The binder covered a largely helical surface of a MarR family winged helix-turn-helix transcriptional regulator, where hydrophobic side chains from the C-terminal helices adjoined a partly polar patch near the N-terminus.

Target sequence: MFREKGLTLPQFTVMELLYNRGEQTVQSIIDKVLSSSGNITVVVRNLEQMGLVSRRDNPDDGRSYLIGISPKGKALMDETFSVHMENLAEAFSKLTTEEKETVVGILKKLK

Starting minibinder, 73 residues: MSNKEILIEIYNFVYKIAGKKAPFLFAQLELYFNKYIKSGGTDKKLKKKVTERLINIIEYSENPKKYIKYVYQ

A model of the two together, with the target as the first chain:
């Protein structure tokens, strides 16, 4: 399934982070995606080779790079998330807003 | 019912409703949840990741643009 979209699960996880949080150093990606299997440095390198992310010099630390989603990567994620968000909204259409808010409230207490 | 049992029930409910309809959104959640259960339900980092992802999924179902805004905060 994930390969039908051209991304493995670790690749998708990194793309999701960059798509939603913006540019990150490689260390920040590692820190935020600690529970993923596989080597995050290799995942980032593979995404760069696919043209889905790019790097630029970190203006705050010239020894590190900022990894950001590329225009090609953004287009892929825009399409992917648009479909998934529509499916998610339809799946939950039987629940009212109040019912959803109740479940969210319970989850916040459990955190 | 324990907090762990309540979380399991909510996870199962949300996954049953939408897990196959938005699989990319659930793949990371499923991974975190399985690790959380394997830890005996005691790992605070995994519990936080599971609860936050479940919250995000439910809130995204109301407004897809909320996904982007919520994660950036």
């Amino acid at each position: 399934m994930f390969r039908e979209k051209g991304l493995t699960l670790p690749q998708f996880t990194v793309m999701e982070l960059l798509y939603n949080r913006g540019e990150q150093t490689v260390q920040s990606i590692i820190d935020k995606v600690l529970s993923s299997s596989g080597n995050i440095t290799v995942v980032v390198r593979n995404l760069e080779q696919m043209g889905l992310v790019s790097r630029r010099d970190n203006p705050d630390d010239g020894r590190s790079y900022l990894i950001g989603i590329s225009p090609k990567g953004k287009a892929l994620m825009d399409e992917t998330f648009s479909v998934h968000m529509e499916n998610l909204a339809e799946a939950f259409s039987k629940l009212t807003t109040e019912e959803k808010e109740t479940v969210v409230g319970i989850l916040k207490k459990l955190k | 019912m324990s907090n762990k049992e309540i979380l399991i029930e909510i996870y199962n409910f949300v996954y049953k409703i939408a897990g196959k309809k938005a699989p990319f959104l659930f793949a990371q959640l499923e991974l975190y949840f399985n690790k959380y259960i394997k830890s005996g339900g005691t790992d605070k980092k995994l519990k936080k990741k599971v609860t936050e992802r479940l919250i995000n999924i439910i809130e995204y179902s109301e407004n897809p643009k909320k996904y982007i805004k919520y994660v950036y905060q």

Binder helices 1 and 3 lay against target F92, V103, L107 and L110, helix 2 met target F12 and H84, and the tail reached target N20. All structures and effects on binding were a model's predictions, presumably reasonable but never measured. Each mutant was made from the incumbent, the best design so far; residues belong to the binder unless assigned to the target.

## F24E/R53E

The predicted effect of F24E/R53E on binding was a large reduction. F24 had rested against target F2, F12 and H84, and R53 had formed a salt bridge with target E16. The mutant could not be placed reliably, so any explanation was inference: E24 may have brought charge into an aromatic patch, and E53 may have repelled target E16.

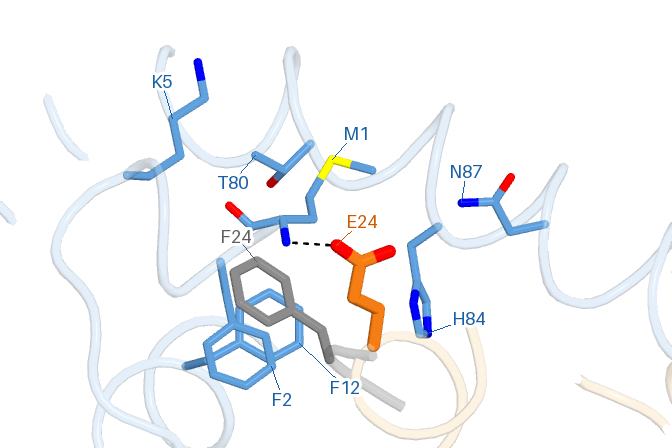
F24E near target F2, F12 and H84, with the old side chain gray, the new one orange and target residues blue. Dashes in these pictures mark polar contacts in a single prediction; a bond that most other predictions lack is treated as absent in the text.

## Y32E/V71I

As modelled, Y32E/V71I left binding about the same. Position 32 traded a glancing contact with target K32 for packing against target L34, while I71 found no lasting partner. Both positions appeared peripheral.

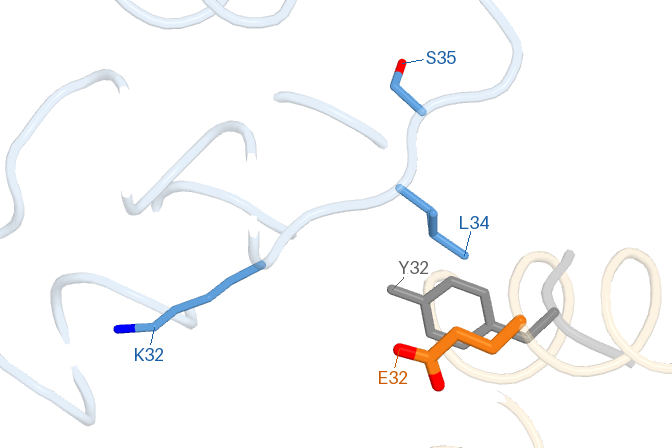
Y32E beside target K32, L34 and S35.

## I68S/Y72W

With I68S/Y72W, the binder was expected to be an essentially unchanged partner. Serine gave up the contact of I68 with target Y19, and tryptophan, despite its size, settled nowhere on the target. New packing elsewhere, against target L88 and L34, may have compensated.

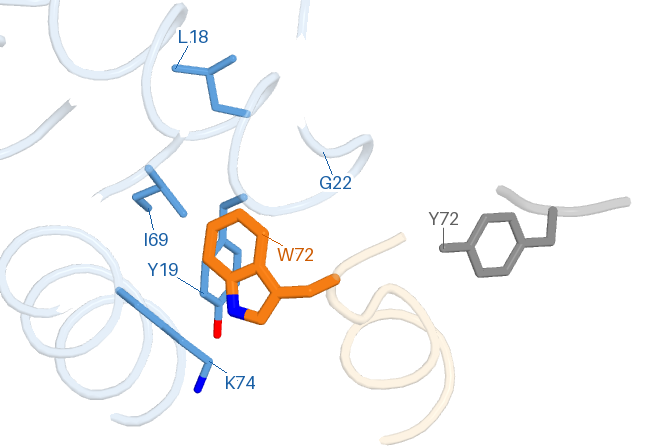
Y72W near target L18, Y19 and G22, with the old binder superimposed on the new pose.

## A27L/I68M

The computed effect of A27L/I68M was neutral. The larger L27 in helix 2 kept target L9 and also reached target F2, while M68 preserved the contact with target Y19. Elsewhere, E52 lost its salt bridge to target K111.

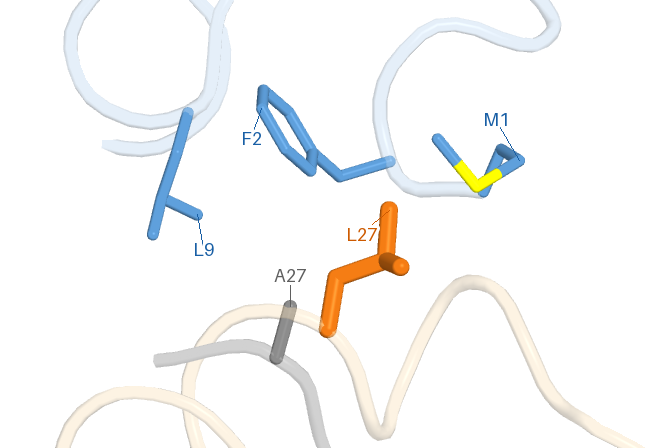
A27L beside target M1, F2 and L9.

## F24L/P64Q

F24L/P64Q made predicted binding no appreciably different. Leucine still met target F2, F12 and H84, and Q64, just beyond helix 3, still met target M85. Position 24 therefore seemed not to require an aromatic ring.

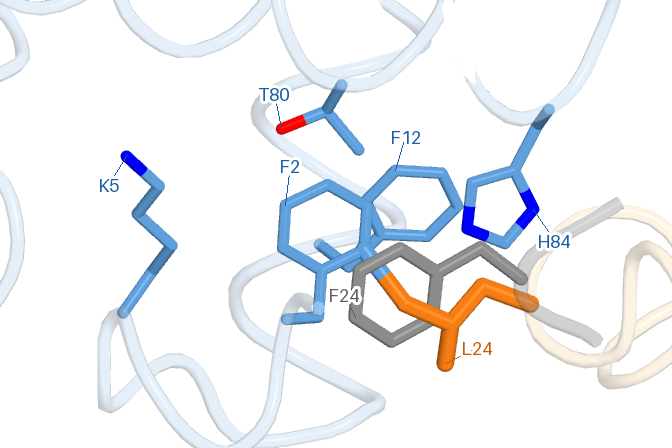
F24L among target F2, F12 and H84.

## Q28G/T51I

Q28G/T51I yielded a partner of much the same modelled affinity. Glycine removed a helix 2 contact with target T13, while I51 in helix 3 added target L107 and L110 to its contact with target K111. Losses nearby, including the E52 salt bridge, may also have offset this hydrophobic gain.

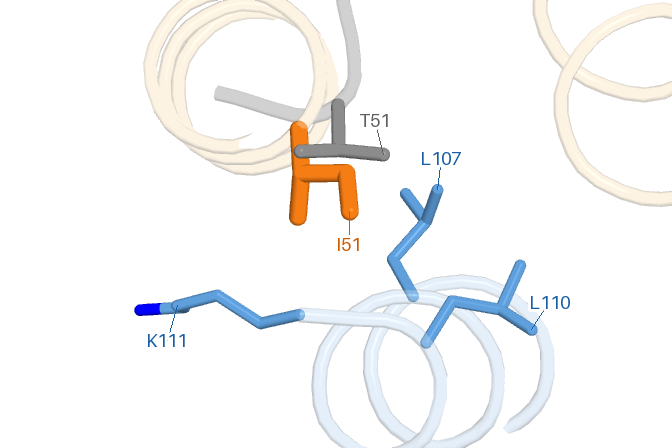
T51I beside target L107, L110 and K111.

## I68N/Y72S

Judged against the incumbent, I68N/Y72S was predicted to be neutral. The tail released target Y19, but S72 and Q73 formed backbone hydrogen bonds with target R21. Exposed hydrogen bonds compete with water, which might explain the lack of benefit.

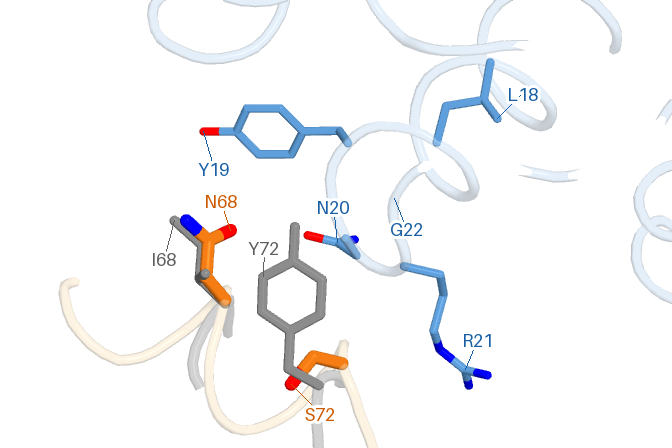
Y72S and I68N near target Y19, N20 and R21.

## L25P/Y60Q

In the prediction, L25P/Y60Q made binding neither stronger nor weaker. L25 had touched target F81, H84 and M85, of which proline retained only H84; Q60 merely grazed target M85, where tyrosine had packed. Proline was perhaps tolerated because it sat in the first turn of helix 2.

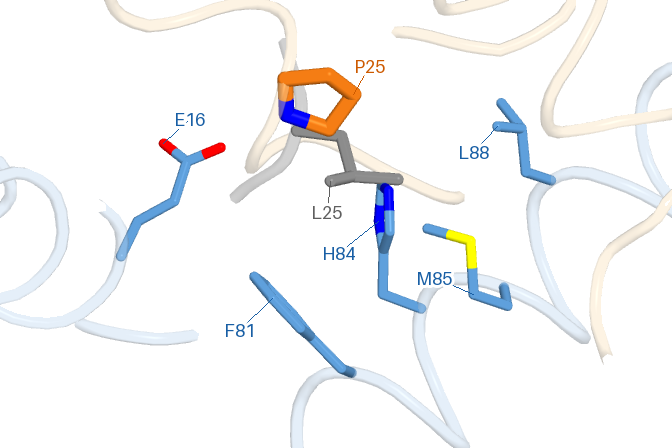
L25P near target F81, H84 and M85.

## K35S/I57F

Carrying K35S/I57F, the binder was computed to hold the target about as tightly as before. S35 only brushed target L34. In helix 3, F57 kept target L88 but lost target F92, so added bulk brought no evident improvement in fit.

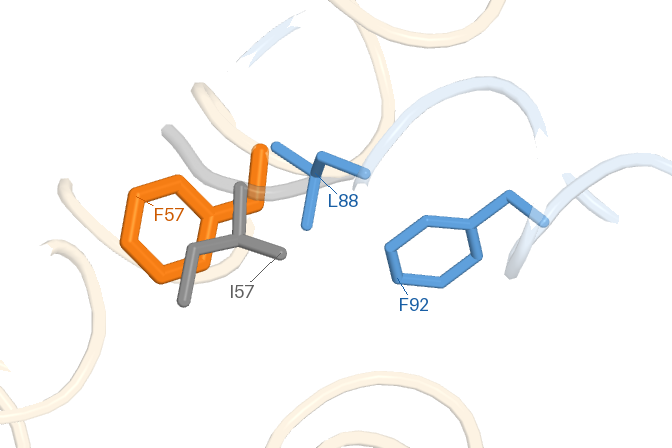
I57F beside target L88 and F92.

## P23Y/Y32L/R53Q

The modelled effect of P23Y/Y32L/R53Q was a large reduction in binding, leaving the starting design as the incumbent. The binder shifted: Y23 reached target F12, L32 scarcely met target L34, and Q53 lost the salt bridge to target E16. Both mutants lacking R53 had fared badly, which implicated that charge pair, although neither isolated it.

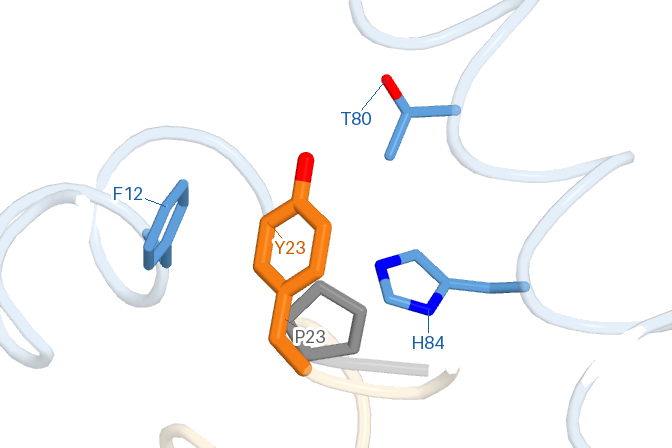
P23Y near target F12, T80 and H84, with the old binder superimposed on the new pose.

## I17M/Y32H/T51W

I17M/Y32H/T51W was predicted to make little difference to binding. M17 in helix 1 kept target F92 but lost target A91, H32 met target L34, and W51 added target L107. As with isoleucine, enlarging position 51 coincided with loss of the E52 salt bridge.

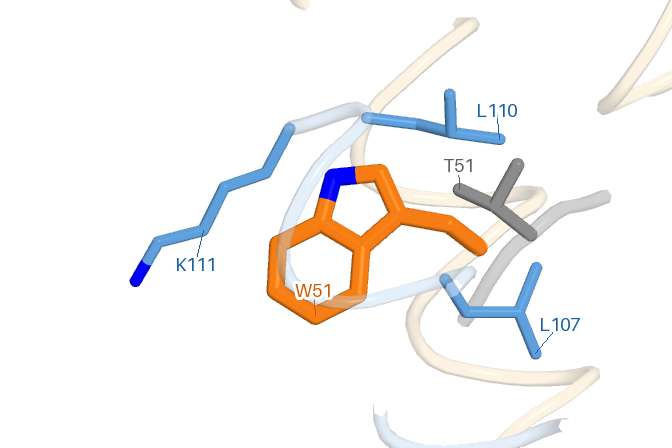
T51W beside target L107, L110 and K111.

## F24G/Y67H

F24G/Y67H produced a tighter predicted partner, which became the incumbent. Glycine surrendered most of the ring's packing against target F2, F12 and H84, while H67 kept only the hydrogen bond to target N20. These losses did not explain the gain. However, A22 and L25 now reached target L88, and Q28 reached target L34, suggesting that removing bulk let helix 2 settle differently. Neither mutation was tested alone.

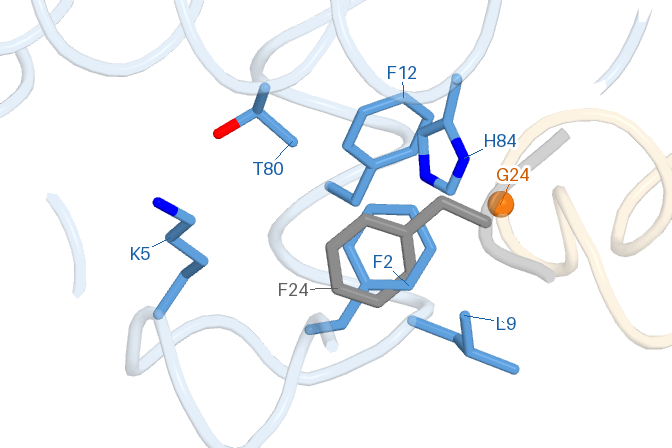
F24G among target F2, L9, F12 and H84.

## I17L/Y70F

The computed effect of I17L/Y70F was an improvement, and both mutations were carried forward. L17 extended its packing from target F92 to target A91 and K94. Whereas Y70 had lacked a stable contact, F70 lay against target E16, L17, N20 and R21, with backbone hydrogen bonds to the last two. Losing the hydroxyl may have made the ring easier to bury, although either mutation could have supplied the gain.

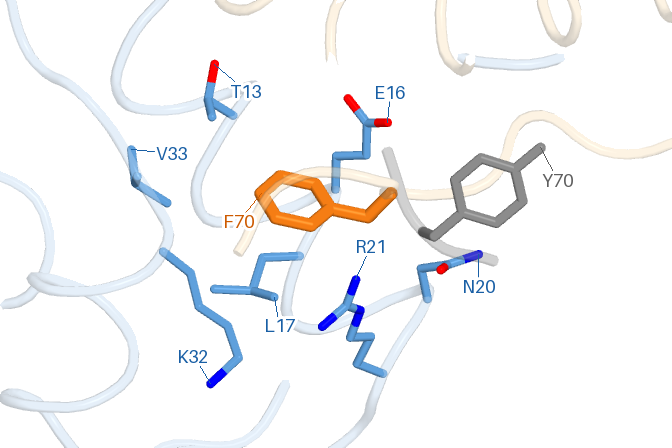
Y70F among target E16, L17, N20 and R21.

## L31I/H67P/Q73D

L31I/H67P/Q73D strengthened predicted binding and became the incumbent. Position 31 in helix 2 moved from target L34 to target L9 and T13, and the terminal D73 formed a salt bridge with target R21. H67 had already lost its hold on the target, and proline gained none. Repacking and charge pairing were both plausible contributors, as was a stiffer tail.

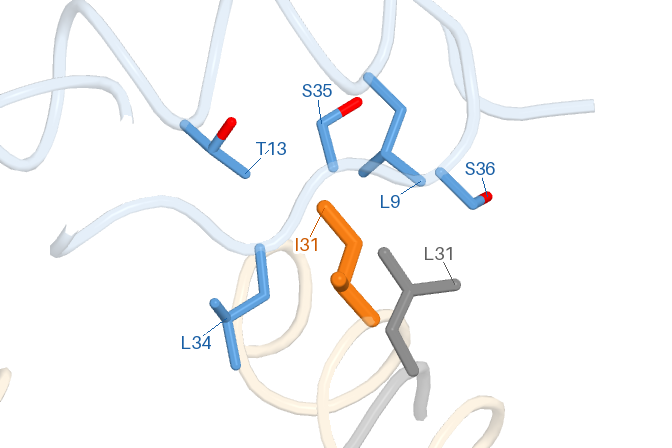
L31I near target L9, T13 and L34.

## K35Q/E62R

With K35Q/E62R, the binder remained a comparable partner in the model, and the incumbent stood. Q35 lost a hydrogen bond to the backbone of target L34. At the end of helix 3, R62 replaced the salt bridge to target K100 with one to target E101, perhaps explaining why charge reversal was tolerated. The D73 salt bridge also disappeared, suggesting that it was dispensable.

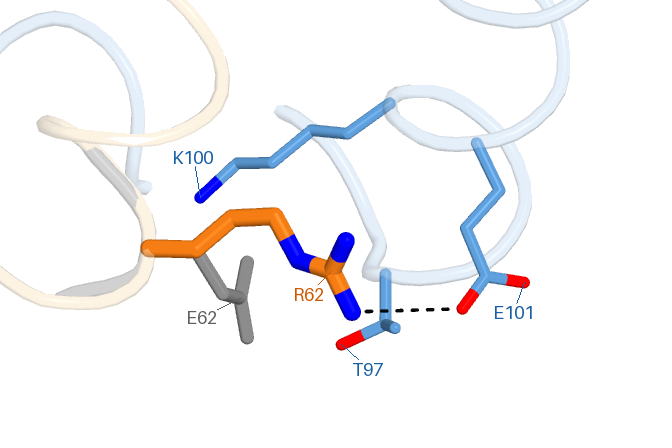
E62R beside target T97, K100 and E101.

## A22V/F70A

The predicted effect of A22V/F70A was a large reduction in binding, and the mutant was discarded. V22, in the loop before helix 2, kept target H84 and L88 and added target N87, but K21 lost its backbone hydrogen bond to that residue. A70 lost both the packing against target E16 and the backbone hydrogen bond to target N20. Removing the ring probably loosened the tail, though crowding by valine could also have contributed.

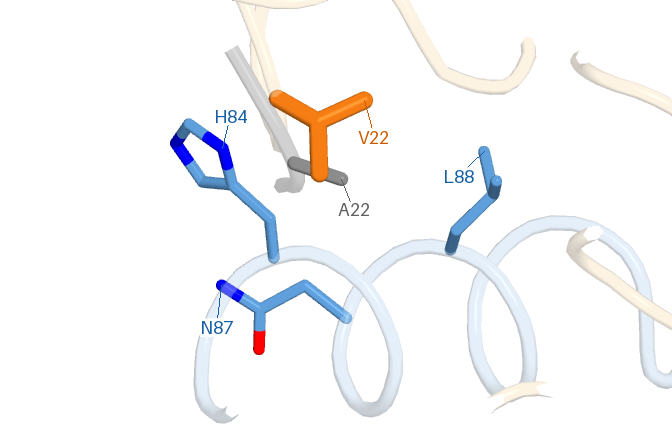
A22V beside target H84, N87 and L88.

## The resulting design

The best design carried I17L/F24G/L31I/Y67P/Y70F/Q73D relative to the start. It was predicted to bind far better, with a confidently modelled interface.

Final sequence: MSNKEILIEIYNFVYKLAGKKAPGLFAQLEIYFNKYIKSGGTDKKLKKKVTERLINIIEYSENPKKPIKFVYD

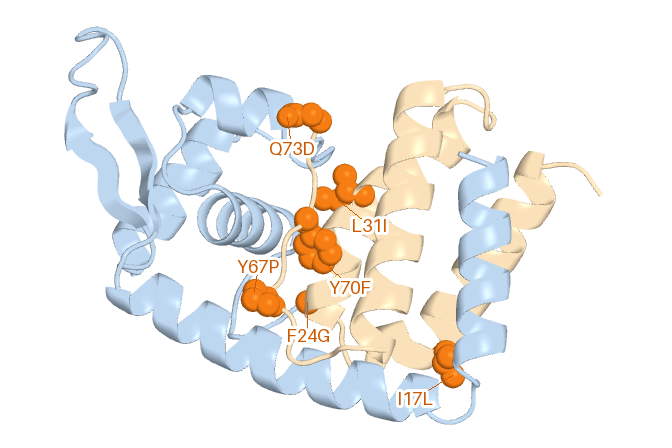
The final complex, with the target pale blue, the binder pale orange and side chains differing from the start as orange spheres.

The predictions favored a broad hydrophobic face: I10, V14 and L17 of helix 1 and L54, I55, I57 and I58 of helix 3 covered the target from L88 to L107. Along helix 2 they favored glycine at 24, beside target H84, and isoleucine at 31, against target L9 and T13. Around target E16, N20 and R21, they favored a positive R53, an aromatic F70 and, less certainly, an acidic D73. Each preference was inferred from mutations made in combination.

The changes to avoid were those that removed R53 or the ring of F70, along with the accompanying bulk at 22 or 23 and negative charge at 24. Larger side chains at 27, 51 and 57 were tolerated but brought no predicted advantage.